Client: Which part of the target's surface does this nanobody cover? The target is a VapC family toxin of a type II toxin-antitoxin system, from Burkholderiales.

Target sequence: MIYVDTSAWIALQLHEAKTEAVQAWVEARGMTGLACAEWVKTEYASALSIKRRRGDIDDNHFERAHRAFGKICVAGPTWLSVETPDFFEAARLCADPATKMRAGDALHLAVAMRCQCTEFLSLDMVLNDNAKRLGLGAITL

Starting nanobody: DVQLQESGGGLVQAGGSLRLSCAASGSLSSMYLAGWWRQAPGKEREFVARILRSGSTLLADSVKGRFTISIDSAENTLALQMNRLKPEDTAVYYCFAVDGGDYWGQGTQVTVSS

The predicted pose of the binder on its target:
């Protein structure tokens, strides 16, 4: 399975610098074999809320991005549960300051590793570096 | 602070086998991850295999079916069983572990002659 973090889903919907690269990648791969933690649902909603408050997107784009993600939640990737052990392992993964990981990013890695994902897609360079460090095939777009 | 020391490297003919071991100063079975990376001359260090605390393993595609990774809890050692060795497996092999921080061994040379 290929684990896809929140950054890729945001870029897919919000016309960011990497939007075309993510769209092409998803189109070539399809949704079969993609996996995400349920945590992505929380992060996606938070990211859209932040972007709207800052004026980076308007109300129309905000509503379209929520609807598009709703379709992905129903018929898209495999949704992975977040388990109590994932929080424990995520804390250990991000404890060293040299990792530069944020708490939510470490949780993605913990879930991906527990669920035996072999590849990892993120647009966050720090998160990709950590995925590669842990032996995941980091996909760079 | 965990210290890692590799052993078992050496010269072997193609098709042969080697078993690498890594002794650790702390409990390997309690580490988040223990594994092996390798570096061939003039190349970047590359992933070989790892084992999680859960017992889940992952091997690089280039070594699947030939290499096996395990932890011996009684001896507190990480092992890499390398079978059907090829010249392209020639590298320095590093023991690697993660638990809060990264820990590296000093490396052991594996040379596979044709």
């Amino acid at each position: 399975m290929i684990y896809v973090d929140t950054s890729a889903w945001i870029a897919l919907q919000l016309h960011e610098a990497k939007t075309e690269a993510v769209q092409a990648w998803v189109e070539a791969r399809g949704m079969t074999g993609l996996a995400c933690a349920e945590w992505v649902k929380t992060e996606y909603a938070s990211a859209l809320s932040i972007k709207r408050r800052r004026g980076d997107i308007d109300d129309n784009h905000f509503e379209r991005a929520h609807r598009a993600f709703g379709k992905i939640c129903v018929a898209g990737p495999t949704w992975l549960s977040v388990e109590t052990p994932d929080f424990f392992e995520a804390a250990r993964l991000c404890a060293d300051p040299a990792t530069k990981m944020r708490a939510g990013d470490a949780l993605h890695l913990a879930v991906a590793m527990r669920c035996q994902c072999t590849e990892f897609l993120s647009l966050d360079m720090v998160l990709n570096d950590n995925a590669k460090r842990l032996g995941l095939g980091a996909i760079t777009l | 602070d965990v210290q890692l020391q590799e052993s078992g490297g050496g010269l072997v003919q193609a098709g042969g086998s080697l078993r690498l071991s890594c002794a650790a100063s702390g409990s390997l079975s309690s580490m988040y991850l223990a594994g092996w990376w390798r570096q061939a001359p003039g190349k970047e260090r590359e992933f070989v295999a790892r084992i999680l605390r859960s017992g889940s393993t992952l091997l690089a595609d280039s070594v699947k079916g030939r290499f096996t990774i395990s932890i011996d809890s009684a001896e507190n050692t990480l092992a890499l069983q390398m079978n059907r060795l090829k010249p392209e497996d020639t590298a320095v092999y590093y023991c690697f572990a993660v638990d809060g921080g990264d820990y590296w061994g000093q490396g052991t040379q594996v040379t596979v002659s044709s």

Consultant: It covers a patch of helices and adjoining loops, with the target's hydrophobic Leu93, Met113 and Leu134 alongside its charged Glu89, Arg92 and Arg133. The structures here are modeled, so every effect on binding is a prediction and not a measurement. Numbering runs sequentially along each chain, without an antibody scheme. Each design is compared with the template, meaning the best design so far, and every change is in the binder.

Client: Leu33 in CDR1 rests against the target's Leu134. What does Leu33Ile do?

Consultant: It is expected to reduce affinity greatly, and the model finds no reliable way to dock the design. Isoleucine branches closer to the backbone, which may fit poorly in these surroundings. The starting sequence remains the template.

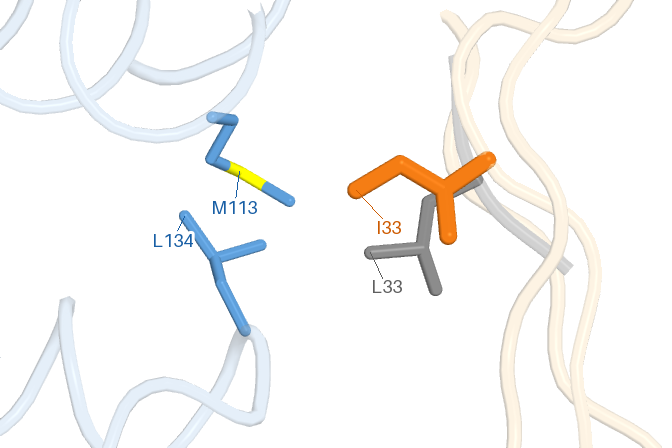
Leu33Ile near the target's Met113 and Leu134, with the old side chain gray, the new one orange and target residues blue. Only one of the repeated predictions is pictured each time, with dashes for its possible hydrogen bonds; the text counts only contacts that most of the models share.

Client: Asp102 in CDR3 lies against the target's Arg133 and forms a salt bridge with it. How about Asp102Ser?

Consultant: That design is less likely to bind, by the model, and its placement becomes uncertain. Serine is short and neutral, so losing the charge pair is the likely cause. Asp102 stays.

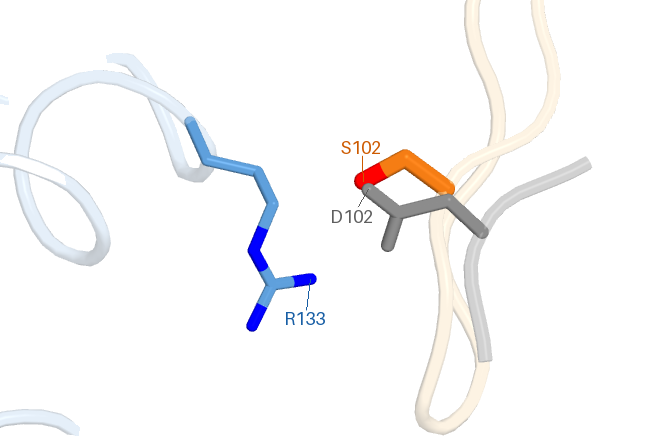
Asp102Ser beside the target's Arg133.

Client: One design combines Tyr32Gln, Ser54Asn and Val98His. Tyr32 in CDR1 lies over the target's Glu89, Leu93 and Met113, Ser54 in CDR2 has no consistent contact, and Val98 in CDR3 meets the target's Leu134.

Consultant: Together they are computed to be favorable, and all three enter the template. Gln32 hydrogen-bonds to the side chain and backbone of the target's Glu89 while packing against Leu93. His98 hydrogen-bonds to the backbone of the target's Arg92 and touches Leu93 and Leu134. Asn54 still has no steady partner. Nearby, the binder's Trp37 shifts from the target's Lys132 and Arg133 to Leu134 and Gly135. Adding hydrogen bonds while keeping some packing probably helps, but this design cannot assign credit to one change.

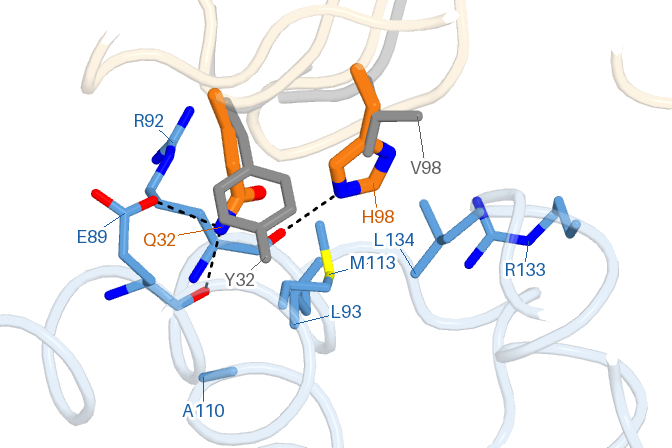
Tyr32Gln and Val98His among target residues including Glu89, Arg92, Leu93 and Leu134.

Client: Leu58 in CDR2 only grazes the target's Thr118 and Gly135. What happens with Leu58Arg?

Consultant: The design is much less likely to bind, by the model, and no dependable complex emerges. A long, charged side chain may be hard to accommodate against this loop surface, however light leucine's contact looks. The template keeps Leu58.

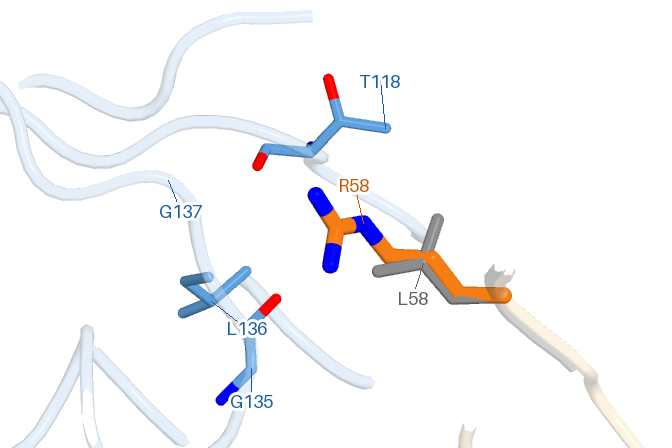
Leu58Arg, overlaid on the template's pose, near the target's Thr118, Gly135, Leu136 and Gly137.

Client: And Arg50Asn? Arg50, also in CDR2, just brushes the target's Met113.

Consultant: This is computed to be strongly unfavorable, with no trustworthy binding position. Such a faint contact doesn't explain the loss. Arginine's reach, or some role in supporting the binder's loops, may matter, and Arg50 is retained.

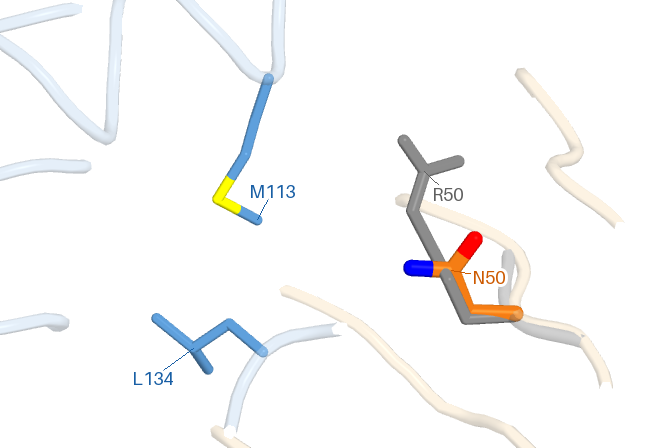
Arg50Asn, overlaid on the template's pose, near the target's Met113 and Leu134.

Client: Gly101 in CDR3 makes only glancing contact with the target's Asp96. What about Gly101Val?

Consultant: Expect reduced affinity, so the glycine stays. Val101 does pack against Asp96, but the binder's His98 loses its packing with the target's Leu93 and Leu134, and Trp37 leaves the target's Gly135. Glycine permits backbone shapes that valine resists, so the change may distort the loop and give up better contacts than it gains.

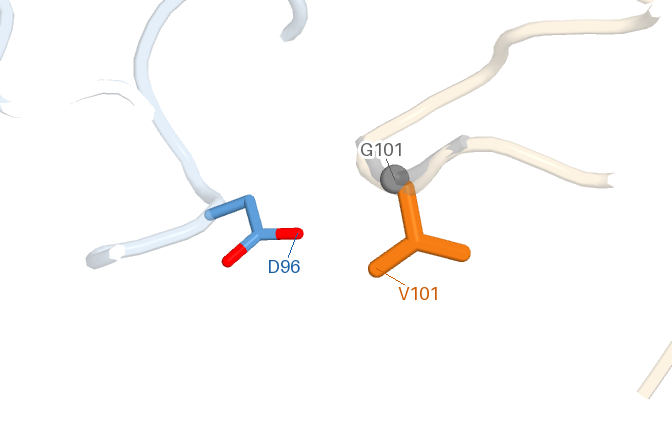
Gly101Val beside the target's Asp96.

Client: Arg53 in CDR2 forms a salt bridge with the target's Glu89. How does Arg53Tyr fare?

Consultant: A large drop in affinity is expected, and the model cannot settle on a pose. Tyrosine removes the salt bridge and brings a rigid ring to a charged spot, and this design alone doesn't separate those effects. The template is unchanged.

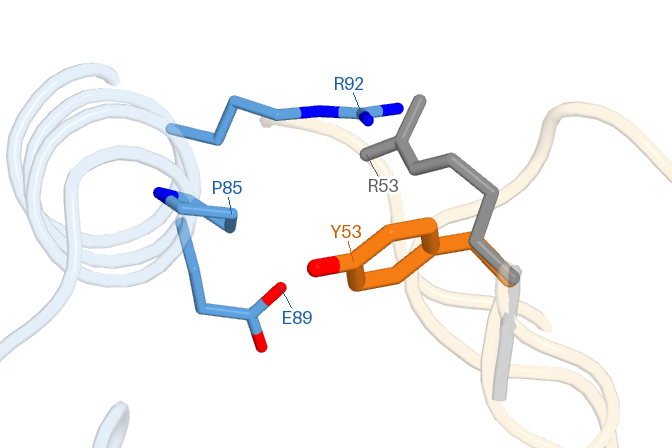
Arg53Tyr near the target's Pro85, Glu89 and Arg92.

Client: Back at Leu33, which still sits against the target's Leu134, what does Leu33Phe do?

Consultant: By the model, it makes binding far less likely and leaves the docking unresolved. The ring is hydrophobic but probably too bulky for the space beside Leu134. It is not carried forward.

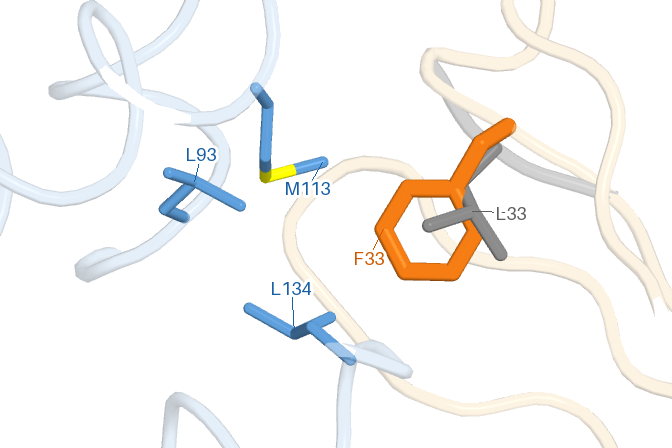
Leu33Phe, overlaid on the template's pose, near the target's Leu93, Met113 and Leu134.

Client: Gly100 in CDR3 now shares a backbone-to-backbone hydrogen bond with the target's Arg92. What about Gly100Phe?

Consultant: That change is expected to enhance affinity, and it joins the template. Phe100 keeps the hydrogen bond and lays its ring against the target's Phe88, Arg92 and Ala95, probably burying surface that glycine left exposed. Elsewhere, the binder's Arg50 gains a hydrogen bond to the backbone of the target's Gly135, and Ser56 meets the target's Gln116. There are possible costs too: the binder's Asp99 loses a backbone hydrogen bond to Arg92, and its Arg53 comes close to that same positive side chain.

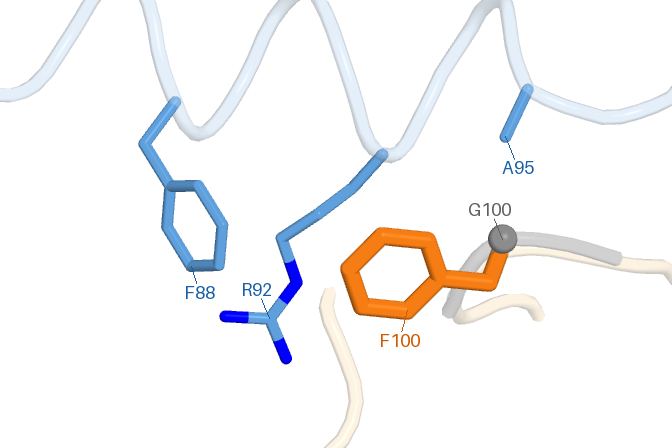
Gly100Phe with the target's Phe88, Arg92 and Ala95.

Client: Gln32 hydrogen-bonds to the target's Glu89 and lies against Arg92 and Leu93. How does Gln32Trp compare?

Consultant: It is computed to be highly unfavorable, and the design has no convincing pose. Tryptophan cannot reproduce the amide's hydrogen bonding and may crowd the helix. Gln32 remains.

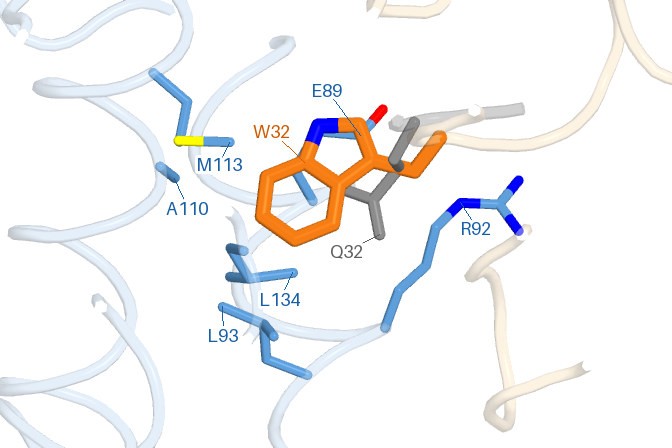
Gln32Trp among target residues including Glu89, Arg92, Leu93 and Met113.

Client: Ser56 in CDR2 touches the target's Gln116. What is the prediction for Ser56Arg?

Consultant: The design is less likely to bind, by the model, so serine stays. Arg56 keeps the packing and adds a hydrogen bond to Gln116, so the contacts don't account for the result. The cost of immobilizing a long, flexible side chain might outweigh that bond.

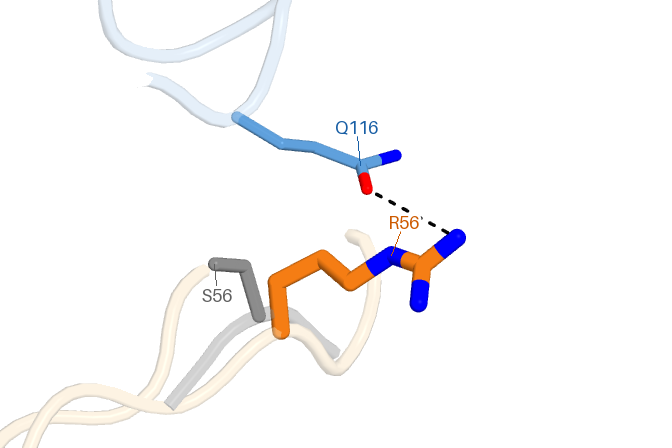
Ser56Arg beside the target's Gln116.

Client: Arg53 still pairs with the target's Glu89 and now lies close to its Arg92. What does Arg53Gln do?

Consultant: It is computed to be favorable and becomes part of the template. Gln53 gives up the salt bridge but hydrogen-bonds to Arg92, and the binder's Ser30 gains a backbone hydrogen bond to that residue too. Replacing a repulsion with a hydrogen bond probably repays the lost charge pair. Tyrosine also removed the charge, though in an earlier template, which suggests that a slim, flexible polar side chain matters as well.

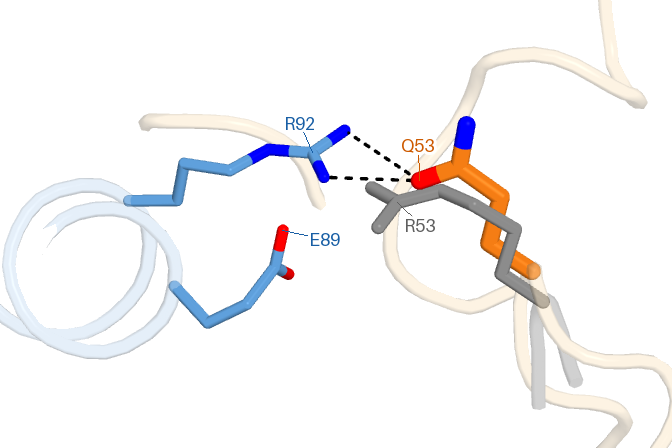
Arg53Gln with the target's Glu89 and Arg92.

Client: Leu58 now rests on the target's Thr118. How about Leu58Met?

Consultant: Affinity is expected to fall, and leucine is kept. Met58 still touches Thr118, but the binder's Arg50 loses its hydrogen bond and packing with the target's Gly135, and the binder's Phe96 loses contact with the target's Leu134. Leucine's compact, branched shape may hold this side of the interface in place.

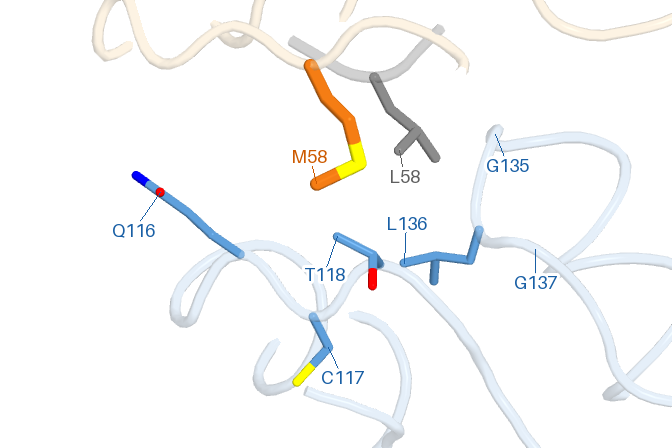
Leu58Met near target residues including Gln116, Thr118 and Gly135.

Client: And Leu58Arg in this template, with leucine against the target's Thr118?

Consultant: Once again it is computed to be strongly unfavorable, with no reliable docking, so Leu58 stays. Together with methionine, this suggests that longer side chains fit poorly here, especially charged ones.

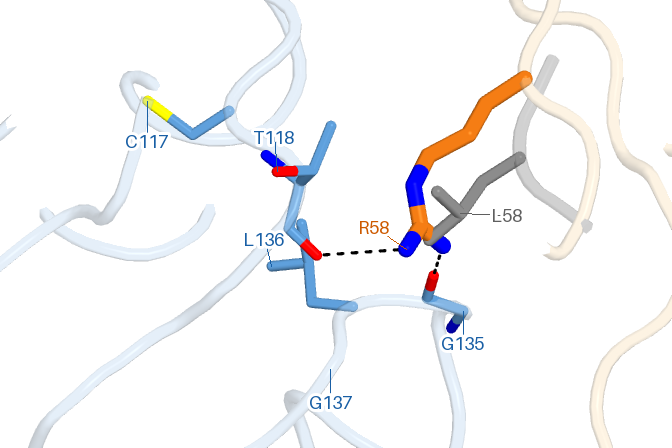
Leu58Arg near target residues including Thr118, Gly135 and Leu136.

Client: What about Leu33Ile in this template? Leu33 still contacts the target's Leu134.

Consultant: Here the design is more likely to bind, by the model, and Ile33 enters the template. It reaches the target's Met113 as well as Leu134, although the binder's Phe96 loses its contact with Leu134. The same change was strongly unfavorable in the starting sequence. The intervening changes may have reseated CDR1 so that isoleucine's shape fits, though we cannot tell which is responsible.

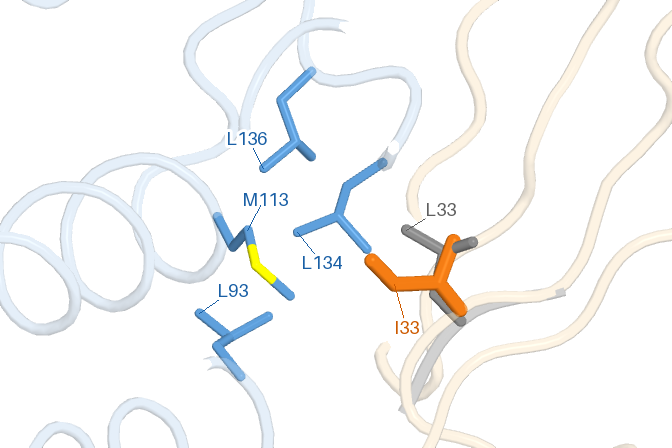
Leu33Ile among the target's Leu93, Met113, Leu134 and Leu136.

Client: Gln32 hydrogen-bonds to the target's Glu89 and packs with Arg92, Leu93 and Met113. What does Gln32Tyr, restoring the starting residue, do?

Consultant: It is expected to reduce affinity sharply, so Gln32 stays. Tyr32 packs against Glu89, Arg92 and Leu93 but lacks the hydrogen bonds. The binder's Ile33 also loses the target's Leu134, and Arg50 loses the target's Gly135. New contacts, from the binder's Glu44 to the target's Lys132 and from His98 to Leu93, evidently don't compensate. This isolates glutamine's value in the present template, and, as with tryptophan, suggests that a ring is a poor substitute for its amide.

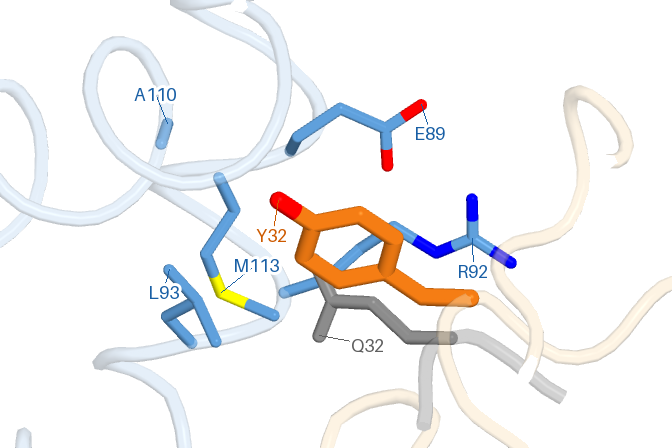
Gln32Tyr among target residues including Glu89, Arg92, Leu93 and Met113.

Client: Which design is best overall?

Consultant: The one carrying Tyr32Gln, Leu33Ile, Arg53Gln, Ser54Asn, Val98His and Gly100Phe. By the model, it is much more likely to bind than the start, and its interface is predicted with confidence.

Final sequence: DVQLQESGGGLVQAGGSLRLSCAASGSLSSMQIAGWWRQAPGKEREFVARILQNGSTLLADSVKGRFTISIDSAENTLALQMNRLKPEDTAVYYCFAHDFGDYWGQGTQVTVSS

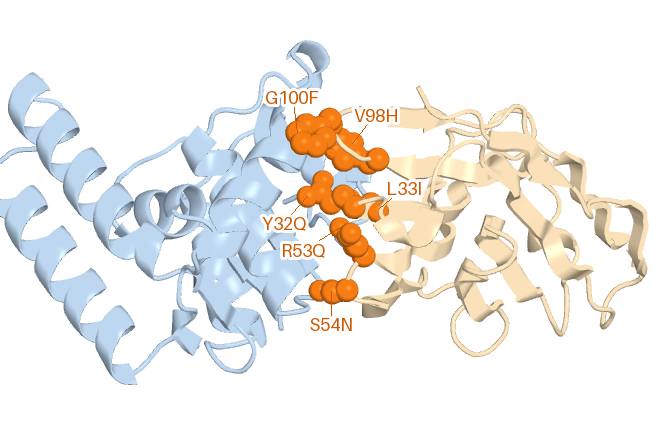
The whole final complex, with the target pale blue, the binder pale orange and side chains that differ from the start as orange spheres.

Client: So what does this target want from a binder?

Consultant: The predictions favor neutral hydrogen-bonding groups along the helix bearing the target's Glu89 and Arg92, supplied by the binder's Gln32 and Gln53. The binder's His98 bonds to that helix too, though its contribution was never isolated. An aromatic ring at binder position 100 covers the target's Phe88, Arg92 and Ala95. Acidic residues at 99 and 102 pair with the target's Arg92 and Arg133, respectively.

The target's Met113 and Leu134 suit a medium-sized aliphatic residue at binder position 33, with leucine or isoleucine preferred according to the surrounding sequence. The binder's Trp37, Phe47 and Arg50 meet the target's Gly135, and its Leu58 sits against the target's Thr118.

In the binder, the predictions argue against rings at 32, 33 and 53, longer side chains at 56 and 58, shortening Arg50, neutralizing Asp102, and valine in place of Gly101. They also disfavor a positive charge at 53 when it crowds the target's Arg92, even if it makes a salt bridge.